The binder covers a patch of helices and loops on a DUF6455 domain-containing protein from Hyphomicrobiales, a surface where exposed aromatic and aliphatic side chains lie among charged ones.

The target's sequence is MFSIRNLFDHSGNQLLFQAMLDKLGLRQAILTRHNSGTVMRRAEERCAECGREESCRIWLDEMDEPIEAPRFCRNHDLFERLKHDIEAEELLQTAR

The starting binder, a nanobody, is EVQLQASGGGLVQAGGSLRLSCAASGSRVLILESAWYRQSPGKERELVAKSEGSTTTYADSVKGRFTISNDAAKNTVDLQMNSLKPEDTAVYYCNAEIYDLRRPGLGSPDVWGQGTQVTVSS

Modelled complex:
């Protein structure tokens, strides 16, 4: 009998991506994007192919309140774009 | 600034073994990618072994005899060399992509160690 539990198992790399979002405070920013499903899938694919899981885990454990993902992260540019989008939105709101 | 220090070279008889080690300076660095190269007199430096994430690559001339290993937390890159041949005589150099946890703005530059001589006698 085919187990349904196996269909919903997550790779360790997906957990690292989620942990990075939380560490950088970007979870809500990515979830509220209009195309969030596509962005999430592509980011998770980059993590699945990354190969630097041990370094990522150590970075997550060692860094305290980082303002930027490590530059070795394949999603670094995505995270910087999300930060820029948040800052731009805040500036537009305060300009009113 | 992070530096790499290679050690473990020396003179060994054919069929013997050596373990080369390459240590990164500093207490809070990650070795992301690493490689060992070698250079014989009059020849260009050649790749011996490379570690890229979960993928390892070896020169055909050393495959099955040499093993690269590293631990991102230990700041070392090792090359275990078994069944050594006189043709393995060379200066061996380590190279690594290094991330400094205390200086994240520097990125992860490639760093070279000084060479260590390996001489295999008949």
């Amino acid at each position: 009998m085919f187990s349904i539990r196996n269909l919903f198992d997550h790779s360790g790399n997906q957990l690292l991506f989620q942990a990075m979002l939380d560490k950088l405070g970007l979870r809500q920013a990515i979830l509220t994007r209009h195309n969030s499903g596509t962005v999430m899938r592509r980011a998770e694919e980059r993590c699945a192919e990354c190969g630097r899981e041990e370094s990522c885990r150590i970075w997550l454990d060692e860094m305290d309140e980082p303002i930027e993902a490590p530059r070795f992260c394949r999603n670094h540019d995505l995270f910087e774009r999300l930060k820029h989008d948040i800052e731009a939105e805040e500036l537009l709101q305060t300009a009113r | 600034e992070v530096q790499l220090q290679a050690s473990g070279g020396g003179l060994v008889q054919a069929g013997g073994s050596l373990r080369l080690s390459c240590a990164a300076s500093g207490s809070r660095v990650l070795i992301l990618e690493s490689a060992w190269y070698r250079q014989s007199p009059g020849k260009e430096r050649e790749l011996v072994a490379k570690s890229e994430g979960s993928t390892t690559t070896y020169a055909d001339s050393v495959k099955g005899r040499f093993t690269i290993s590293n631990d991102a937390a230990k700041n070392t890159v090792d090359l275990q060399m078994n069944s050594l041949k006189p043709e393995d005589t060379a200066v061996y150099y380590c190279n690594a992509e290094i991330y400094d946890l205390r200086r994240p703005g520097l990125g992860s530059p490639d760093v070279w160690g000084q060479g260590t001589q390996v001489t295999v006698s008949s």

Nothing here is measured in a lab: the structures, and the call on each effect, come from computer prediction. Numbering runs sequentially along each chain, with no antibody scheme. Binder positions 28 to 33 lie in CDR1, 53 and 54 in CDR2, and 97 to 109 in CDR3. Each round mutates the running best and is compared with it.

## Round 1: CDR1 and CDR2

Can you say whether L32M and S54E raise predicted binding? They don't; they lower it sharply. Binder L32 packs against target R52 and F72, and S54 grazes target G51, but the variant has no reliable pose. A glutamate at 54 may be repelled by target E53, though losing the leucine could matter as much.

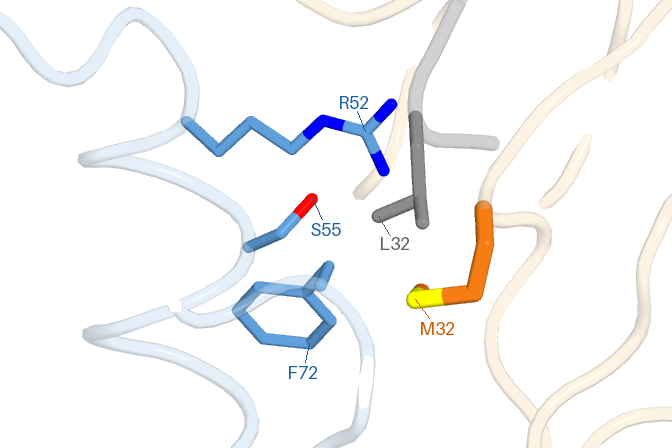
L32M beside target R52, S55 and F72, with the old side chain gray, the new one orange and the target's residues blue. Each close-up shows one of several predicted models, with close polar atoms joined by dashes; the discussion ignores those that don't recur across predictions.

## Round 2: CDR2 and CDR3

Could S54R and L101M give the binder a tighter hold? Yes, a tighter predicted hold, and this becomes the running best. Where serine only brushes target G51, arginine packs on it, hydrogen bonds to the backbone of target A48 and forms a salt bridge with target E53. Binder M101 keeps leucine's packing on target W59 and E62 but loses M63, and binder Y99 lets go of target W59. The long, positive arginine seems the likelier source of the gain.

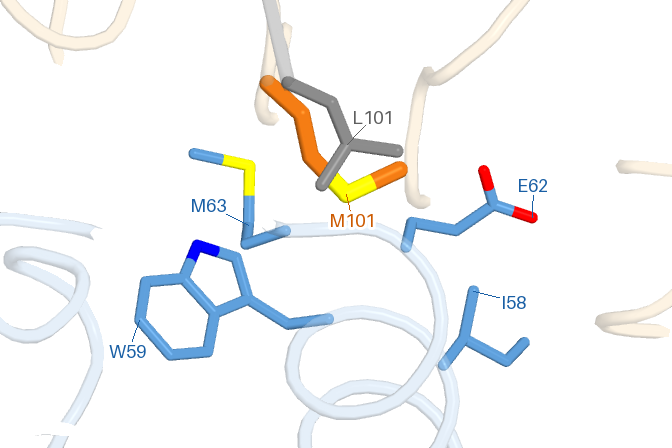
L101M beside target I58, W59, E62 and M63.

## Round 3: CDR1 and CDR3

After L30M, E97R and G105M, does predicted binding go down? Yes, steeply, and no dependable pose remains. In the running best, L30 rests on target S55, I58 and F72, G105 skims target R71, and E97 forms a salt bridge with target R52. Reversing that charge would set arginine against arginine, a plausible cause.

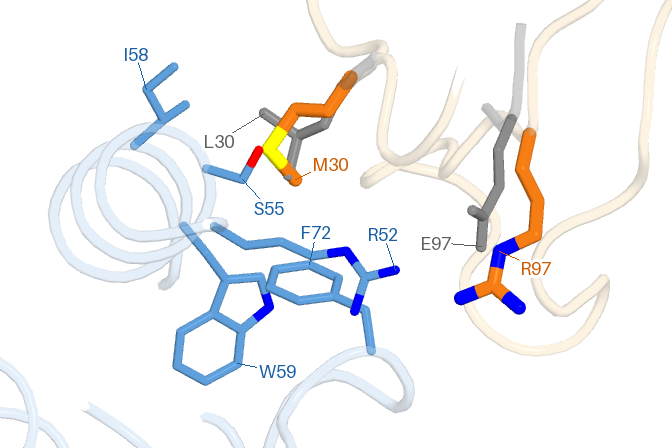
L30M and E97R near target R52, S55, I58 and F72.

## Round 4: CDR1 and CDR3

Do E33L and Y99K raise predicted binding? They don't; it falls a long way, and the binder cannot be placed with confidence. Leucine cannot replace the salt bridge from binder E33 to target R52. Lysine lacks the flat ring that binder Y99 lays against target P70 and F72. Either loss might be enough.

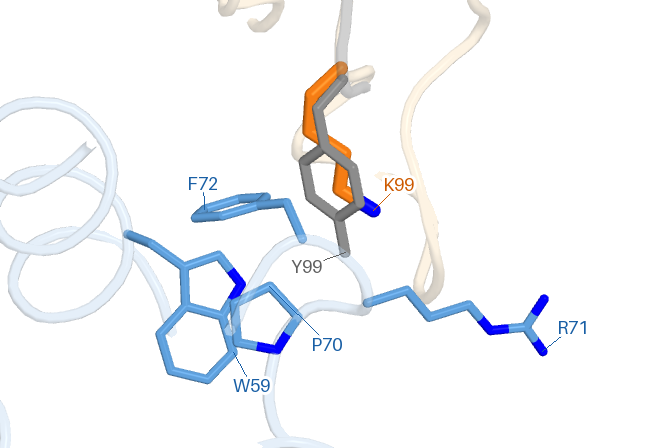
Y99K near target W59, P70, R71 and F72, with the designs superimposed.

## Round 5: CDR1 and CDR2

Could L30M, G53I and R54S tighten the hold? No, the predicted hold is much looser, with no settled pose. Serine gives up arginine's reach to target A48 and E53, isoleucine adds bulk where glycine grazes target G51, and methionine replaces the branched leucine on target I58 and F72. The starting design docks with serine at 54, so that mutation alone probably doesn't explain the lost pose.

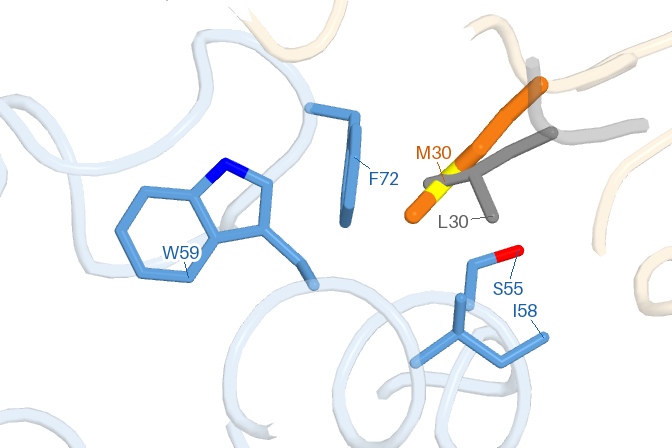
L30M beside target S55, I58, W59 and F72.

## Round 6: CDR1

With I31P and L32F, does predicted binding drop? Yes, by a lot. Phenylalanine still packs on target R52 and F72, while proline loses isoleucine's faint touch on target S55. Binder Y99 regains target W59, but binder E97 loses its salt bridge to target R52. A stiffer loop or a larger ring may disturb the fit around that arginine.

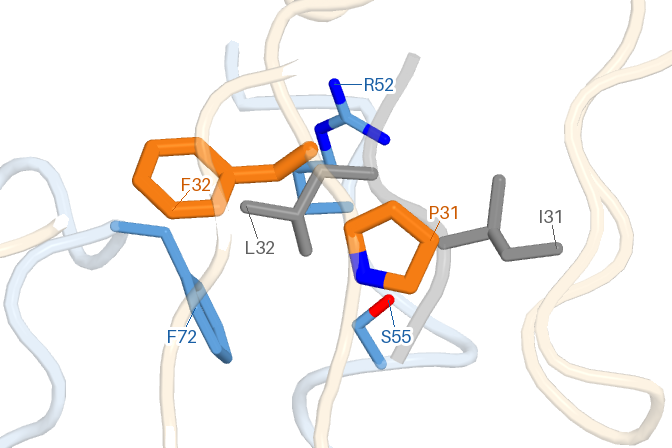
L32F and I31P beside target R52, S55 and F72.

## Round 7: CDR1 and CDR3

Can you say whether R28N, E97W and M101L raise predicted binding? They don't; they cut it heavily and leave the pose uncertain. Leucine at 101 already sits on target W59 and E62 in the starting design. Suspicion therefore falls on the salt bridges given up, from binder R28 to target E62 and from binder E97 to target R52.

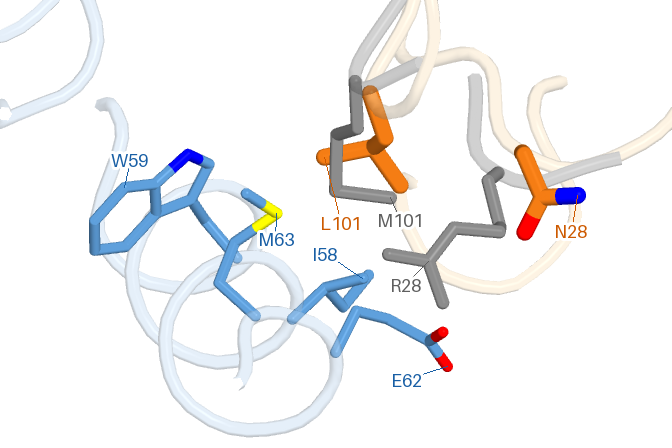
M101L and R28N near target I58, W59, E62 and M63.

## Round 8: CDR1 and CDR2

Could L30N, E33K and R54Y give a firmer grip? No, the predicted grip is far weaker, and no trustworthy pose emerges. Polar asparagine replaces the leucine on target I58 and F72, lysine puts a positive charge where glutamate pairs with target R52, and tyrosine cannot form arginine's salt bridge with target E53. Any of these could contribute.

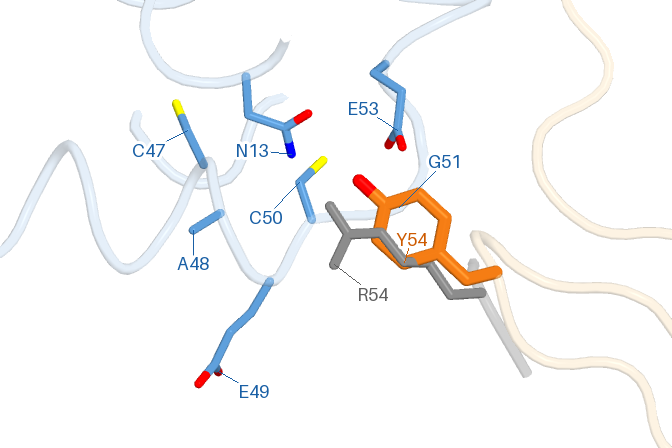
R54Y near target A48, G51 and E53, with the designs superimposed.

## Round 9: CDR2 and CDR3

After G53S, P104R and G105S, does predicted binding go down? Yes, a long way. Yet binder S53 hydrogen bonds to the backbone of target C50, where glycine only brushes G51, and R104 trades proline's light touch on target R71 for a salt bridge with target E68. Binder S105 skims target R71 as glycine does. These contacts don't explain the drop.

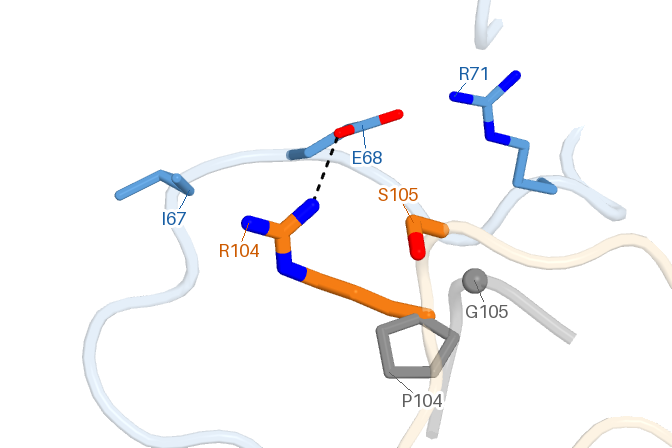
P104R and G105S beside target I67, E68 and R71.

## Round 10: CDR2 and CDR3

Do R54G, R102G and P104S raise predicted binding? They don't; they lower it greatly. Glycine at 54 loses the bonds to target A48 and E53 and only grazes G51. Position 102 has no lasting contact before or after, and serine at 104 loses proline's brush with target R71. Besides removing an apparent anchor, these mutations may make CDR3 floppier.

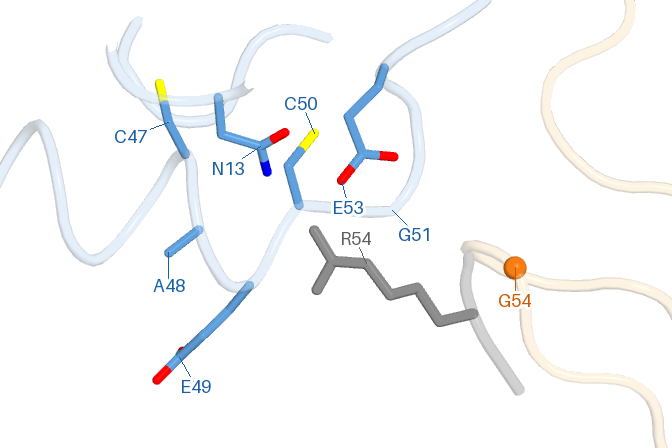
R54G near target A48, G51 and E53.

## Round 11: CDR2 and CDR3

Could R54T and M101L tighten the hold? No, the predicted hold is looser. Leucine adds target M63 back to its contacts with W59 and E62, and binder Y99 packs on target W59 again. But threonine merely brushes target G51, out of reach of A48 and E53, and binder framework residue A72 leaves target E54. Since restored packing doesn't compensate, the arginine looks valuable.

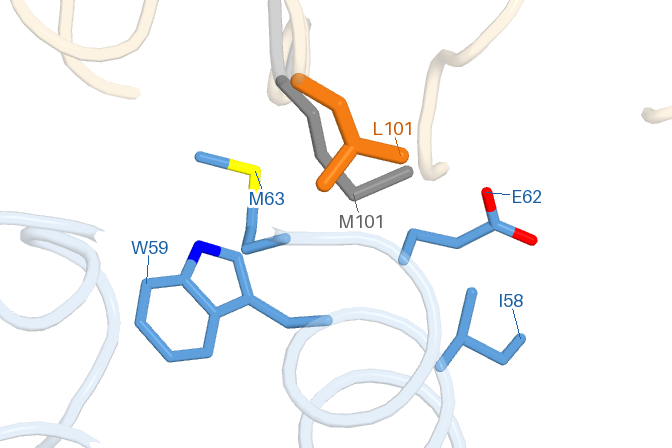
M101L beside target I58, W59, E62 and M63.

## Round 12: all three CDRs

With L32S, G53L and E97Y, does predicted binding fall? Yes, sharply, and the docking becomes unreliable. Target R52 stands to lose both the packing of binder L32, which also covers target F72, and the charge of binder E97. Leucine meanwhile adds bulk beside target G51. Stripping the arginine's partners is a reasonable explanation, though not an isolated one.

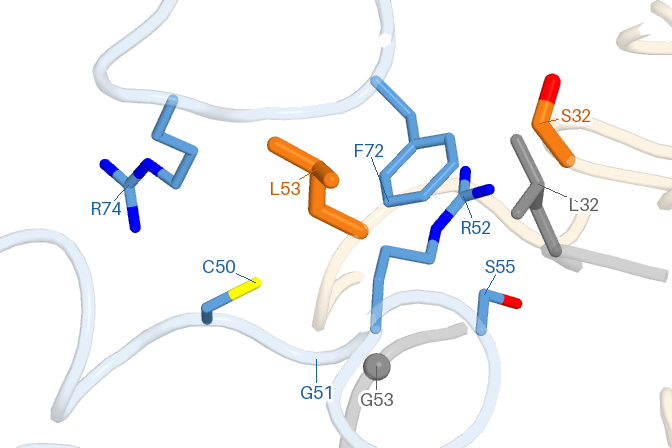
L32S and G53L near target G51, R52 and F72.

## Round 13: all three CDRs

Can you say whether L32R, G53L and Y99R raise predicted binding? They don't; it plunges, with no convincing pose. Binder L32 and Y99 both pack on target F72, and their replacements bring positive charge near target R52 and R71. Repulsion and lost packing are both plausible, and the leucine beside target G51 may add to the cost.

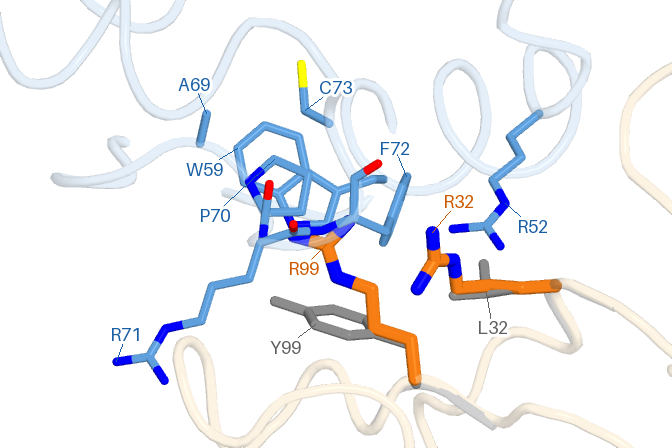
L32R and Y99R near target R52, P70, R71 and F72, with the designs superimposed.

## Round 14: CDR1 and CDR3

Could L32A, P104V and G105F give a tighter hold? No, the modelled hold is much looser and the placement doubtful. Alanine is probably too short to cover target R52 and F72 as leucine does. The other mutations swap proline and glycine, which only skim target R71, for residues that may reshape the loop.

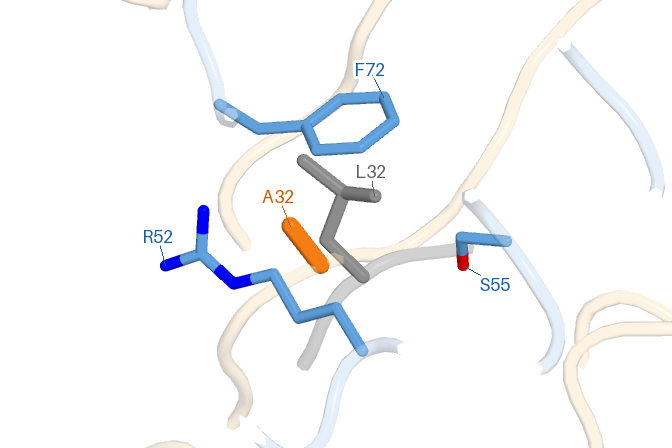
L32A beside target R52, S55 and F72.

## Round 15: all three CDRs

After I31M, G53T and P104Q, does predicted binding go down? No, it stays about level, and the running best is unchanged. Methionine grazes target S55 as isoleucine does, while threonine turns glycine's light touch into packing on target G51 and R52. Glutamine leaves target R71 to pack on M63, P66 and I67 and hydrogen bond to the I67 backbone. The backbone of binder G105 also bonds to target R71. Why these additions bring no gain is unclear.

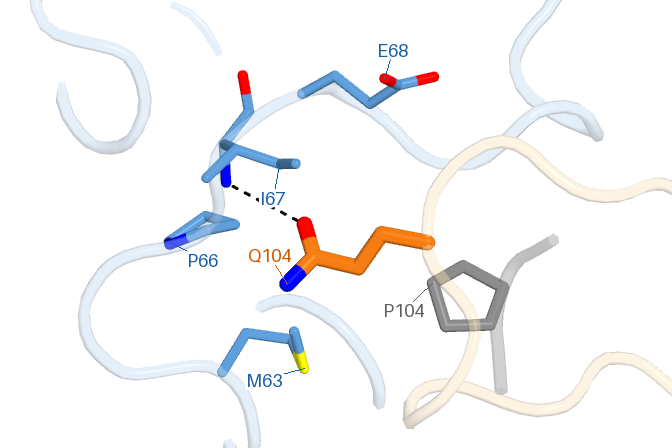
P104Q beside target M63, P66, I67 and E68.

## Round 16: CDR1 and CDR3

Do L30I, M101F and G105S raise predicted binding? They do, and all are carried forward. Isoleucine keeps leucine's contacts with target S55, I58 and F72 and adds W59. Phenylalanine packs on target W59 and E62, as methionine does, and also reaches M63. Binder Y99 recovers its hydrogen bond and packing with target W59, while S105 still just skims target R71. Fuller hydrophobic packing around the tryptophan probably explains the gain, though no single mutation can claim it.

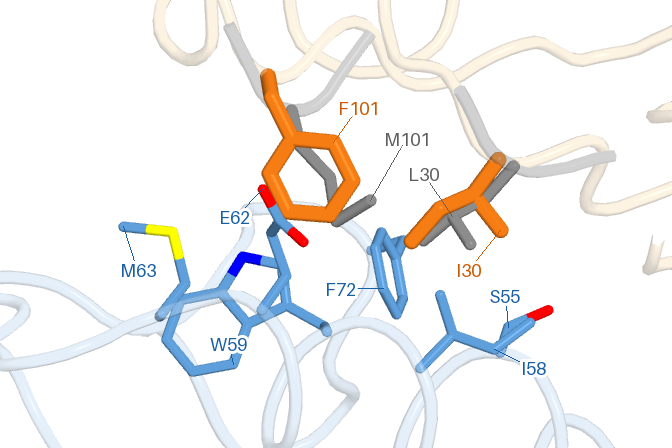
L30I and M101F beside target I58, W59, M63 and F72.

## Round 17: CDR3

Could L106E, G107N and P109Y tighten the hold? Yes, the predicted hold is tighter, making this the running best. Binder E106 lightly touches target R71, where leucine has no steady contact; N107 grazes it as glycine does; and position 109 stays out of contact. Binder E33 loses some packing on target R52 but keeps its salt bridge. Meanwhile binder S105 gains hydrogen bonds to target E68 and, through its backbone, R71. The benefit may be indirect, from a better-placed loop with a negative charge near the arginine.

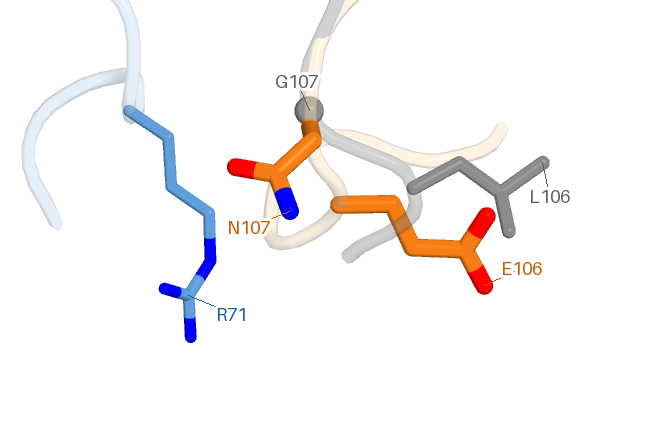
G107N and L106E beside target R71.

## Round 18: all three CDRs

With I30T, R54K and F101T, does predicted binding drop? Yes, heavily, and the binder docks differently. Binder T30 leaves the patch around target W59 to pack and hydrogen bond with target R81, and T101 barely reaches target D85. Binder K54 abandons target A48, G51 and E53 for R71, H76 and a salt bridge with D77. Small, polar threonines probably cannot hold the hydrophobic patch, so lysine gets no fair test at the original site.

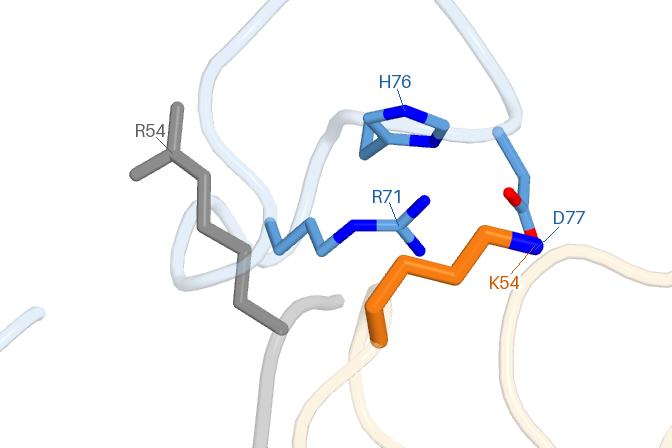
R54K beside target R71, H76 and D77, with the designs superimposed.

## Round 19: CDR1 and CDR3

Can you say whether R28H, P104Y and E106R raise predicted binding? They don't; they lower it sharply. Histidine loses the salt bridge to target E62, and tyrosine loses proline's light contact with target M63 and P70. Binder R106 packs on target R71, like charge against like, and binder S105 loses its backbone bond there. Poorer charge matching is a likely cause.

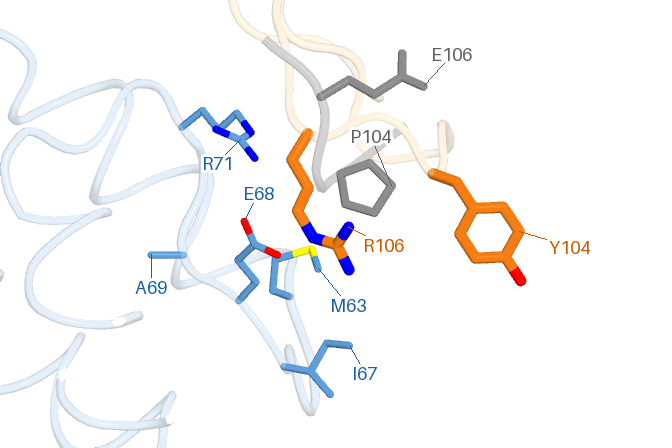
E106R and P104Y near target M63, E68 and R71.

## What the predictions favor

The best design overall comes from round 17. It carries L30I, S54R, L101F, G105S, L106E, G107N and P109Y, has a confidently modelled interface, and is predicted to bind far better than the start.

Its sequence is EVQLQASGGGLVQAGGSLRLSCAASGSRVIILESAWYRQSPGKERELVAKSEGRTTTYADSVKGRFTISNDAAKNTVDLQMNSLKPEDTAVYYCNAEIYDFRRPSENSYDVWGQGTQVTVSS

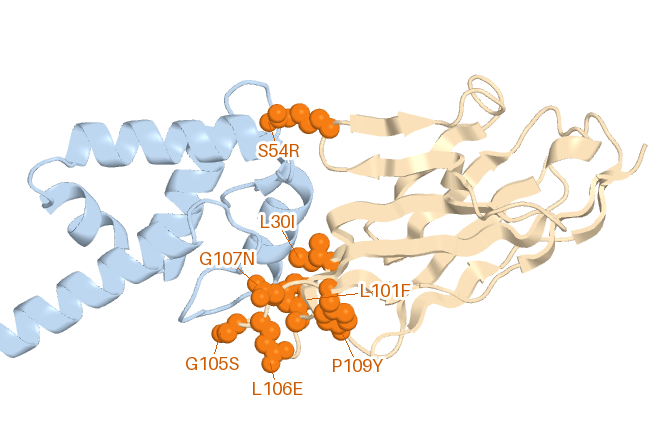
The whole final complex, target pale blue and binder pale orange, with side chains that differ from the start as orange spheres.

Because mutations always come in groups, each position's preference is an inference. The predictions favor a hydrophobic core over target I58, W59, M63, P70 and F72, built from branched aliphatic side chains at binder 30 and 32 and aromatic rings at 99 and 101. Around it they favor matched charges: binder E33 and E97 for target R52, binder R28 for target E62, and binder R54 for target E53 and the A48 backbone. At the edge, a small serine at binder 105 can bond to target E68 and R71, with glutamate beside it at 106.

The predictions count against small or polar replacements in the core, against giving up the salt bridges, and against positive charge facing target R52 or R71. Isoleucine and leucine at binder 53 appear only in designs that lose their pose, though threonine is tolerated. Extra contacts at the rim do not by themselves improve predicted binding, so this target seems to want its aromatic patch covered and the charges around it paired first.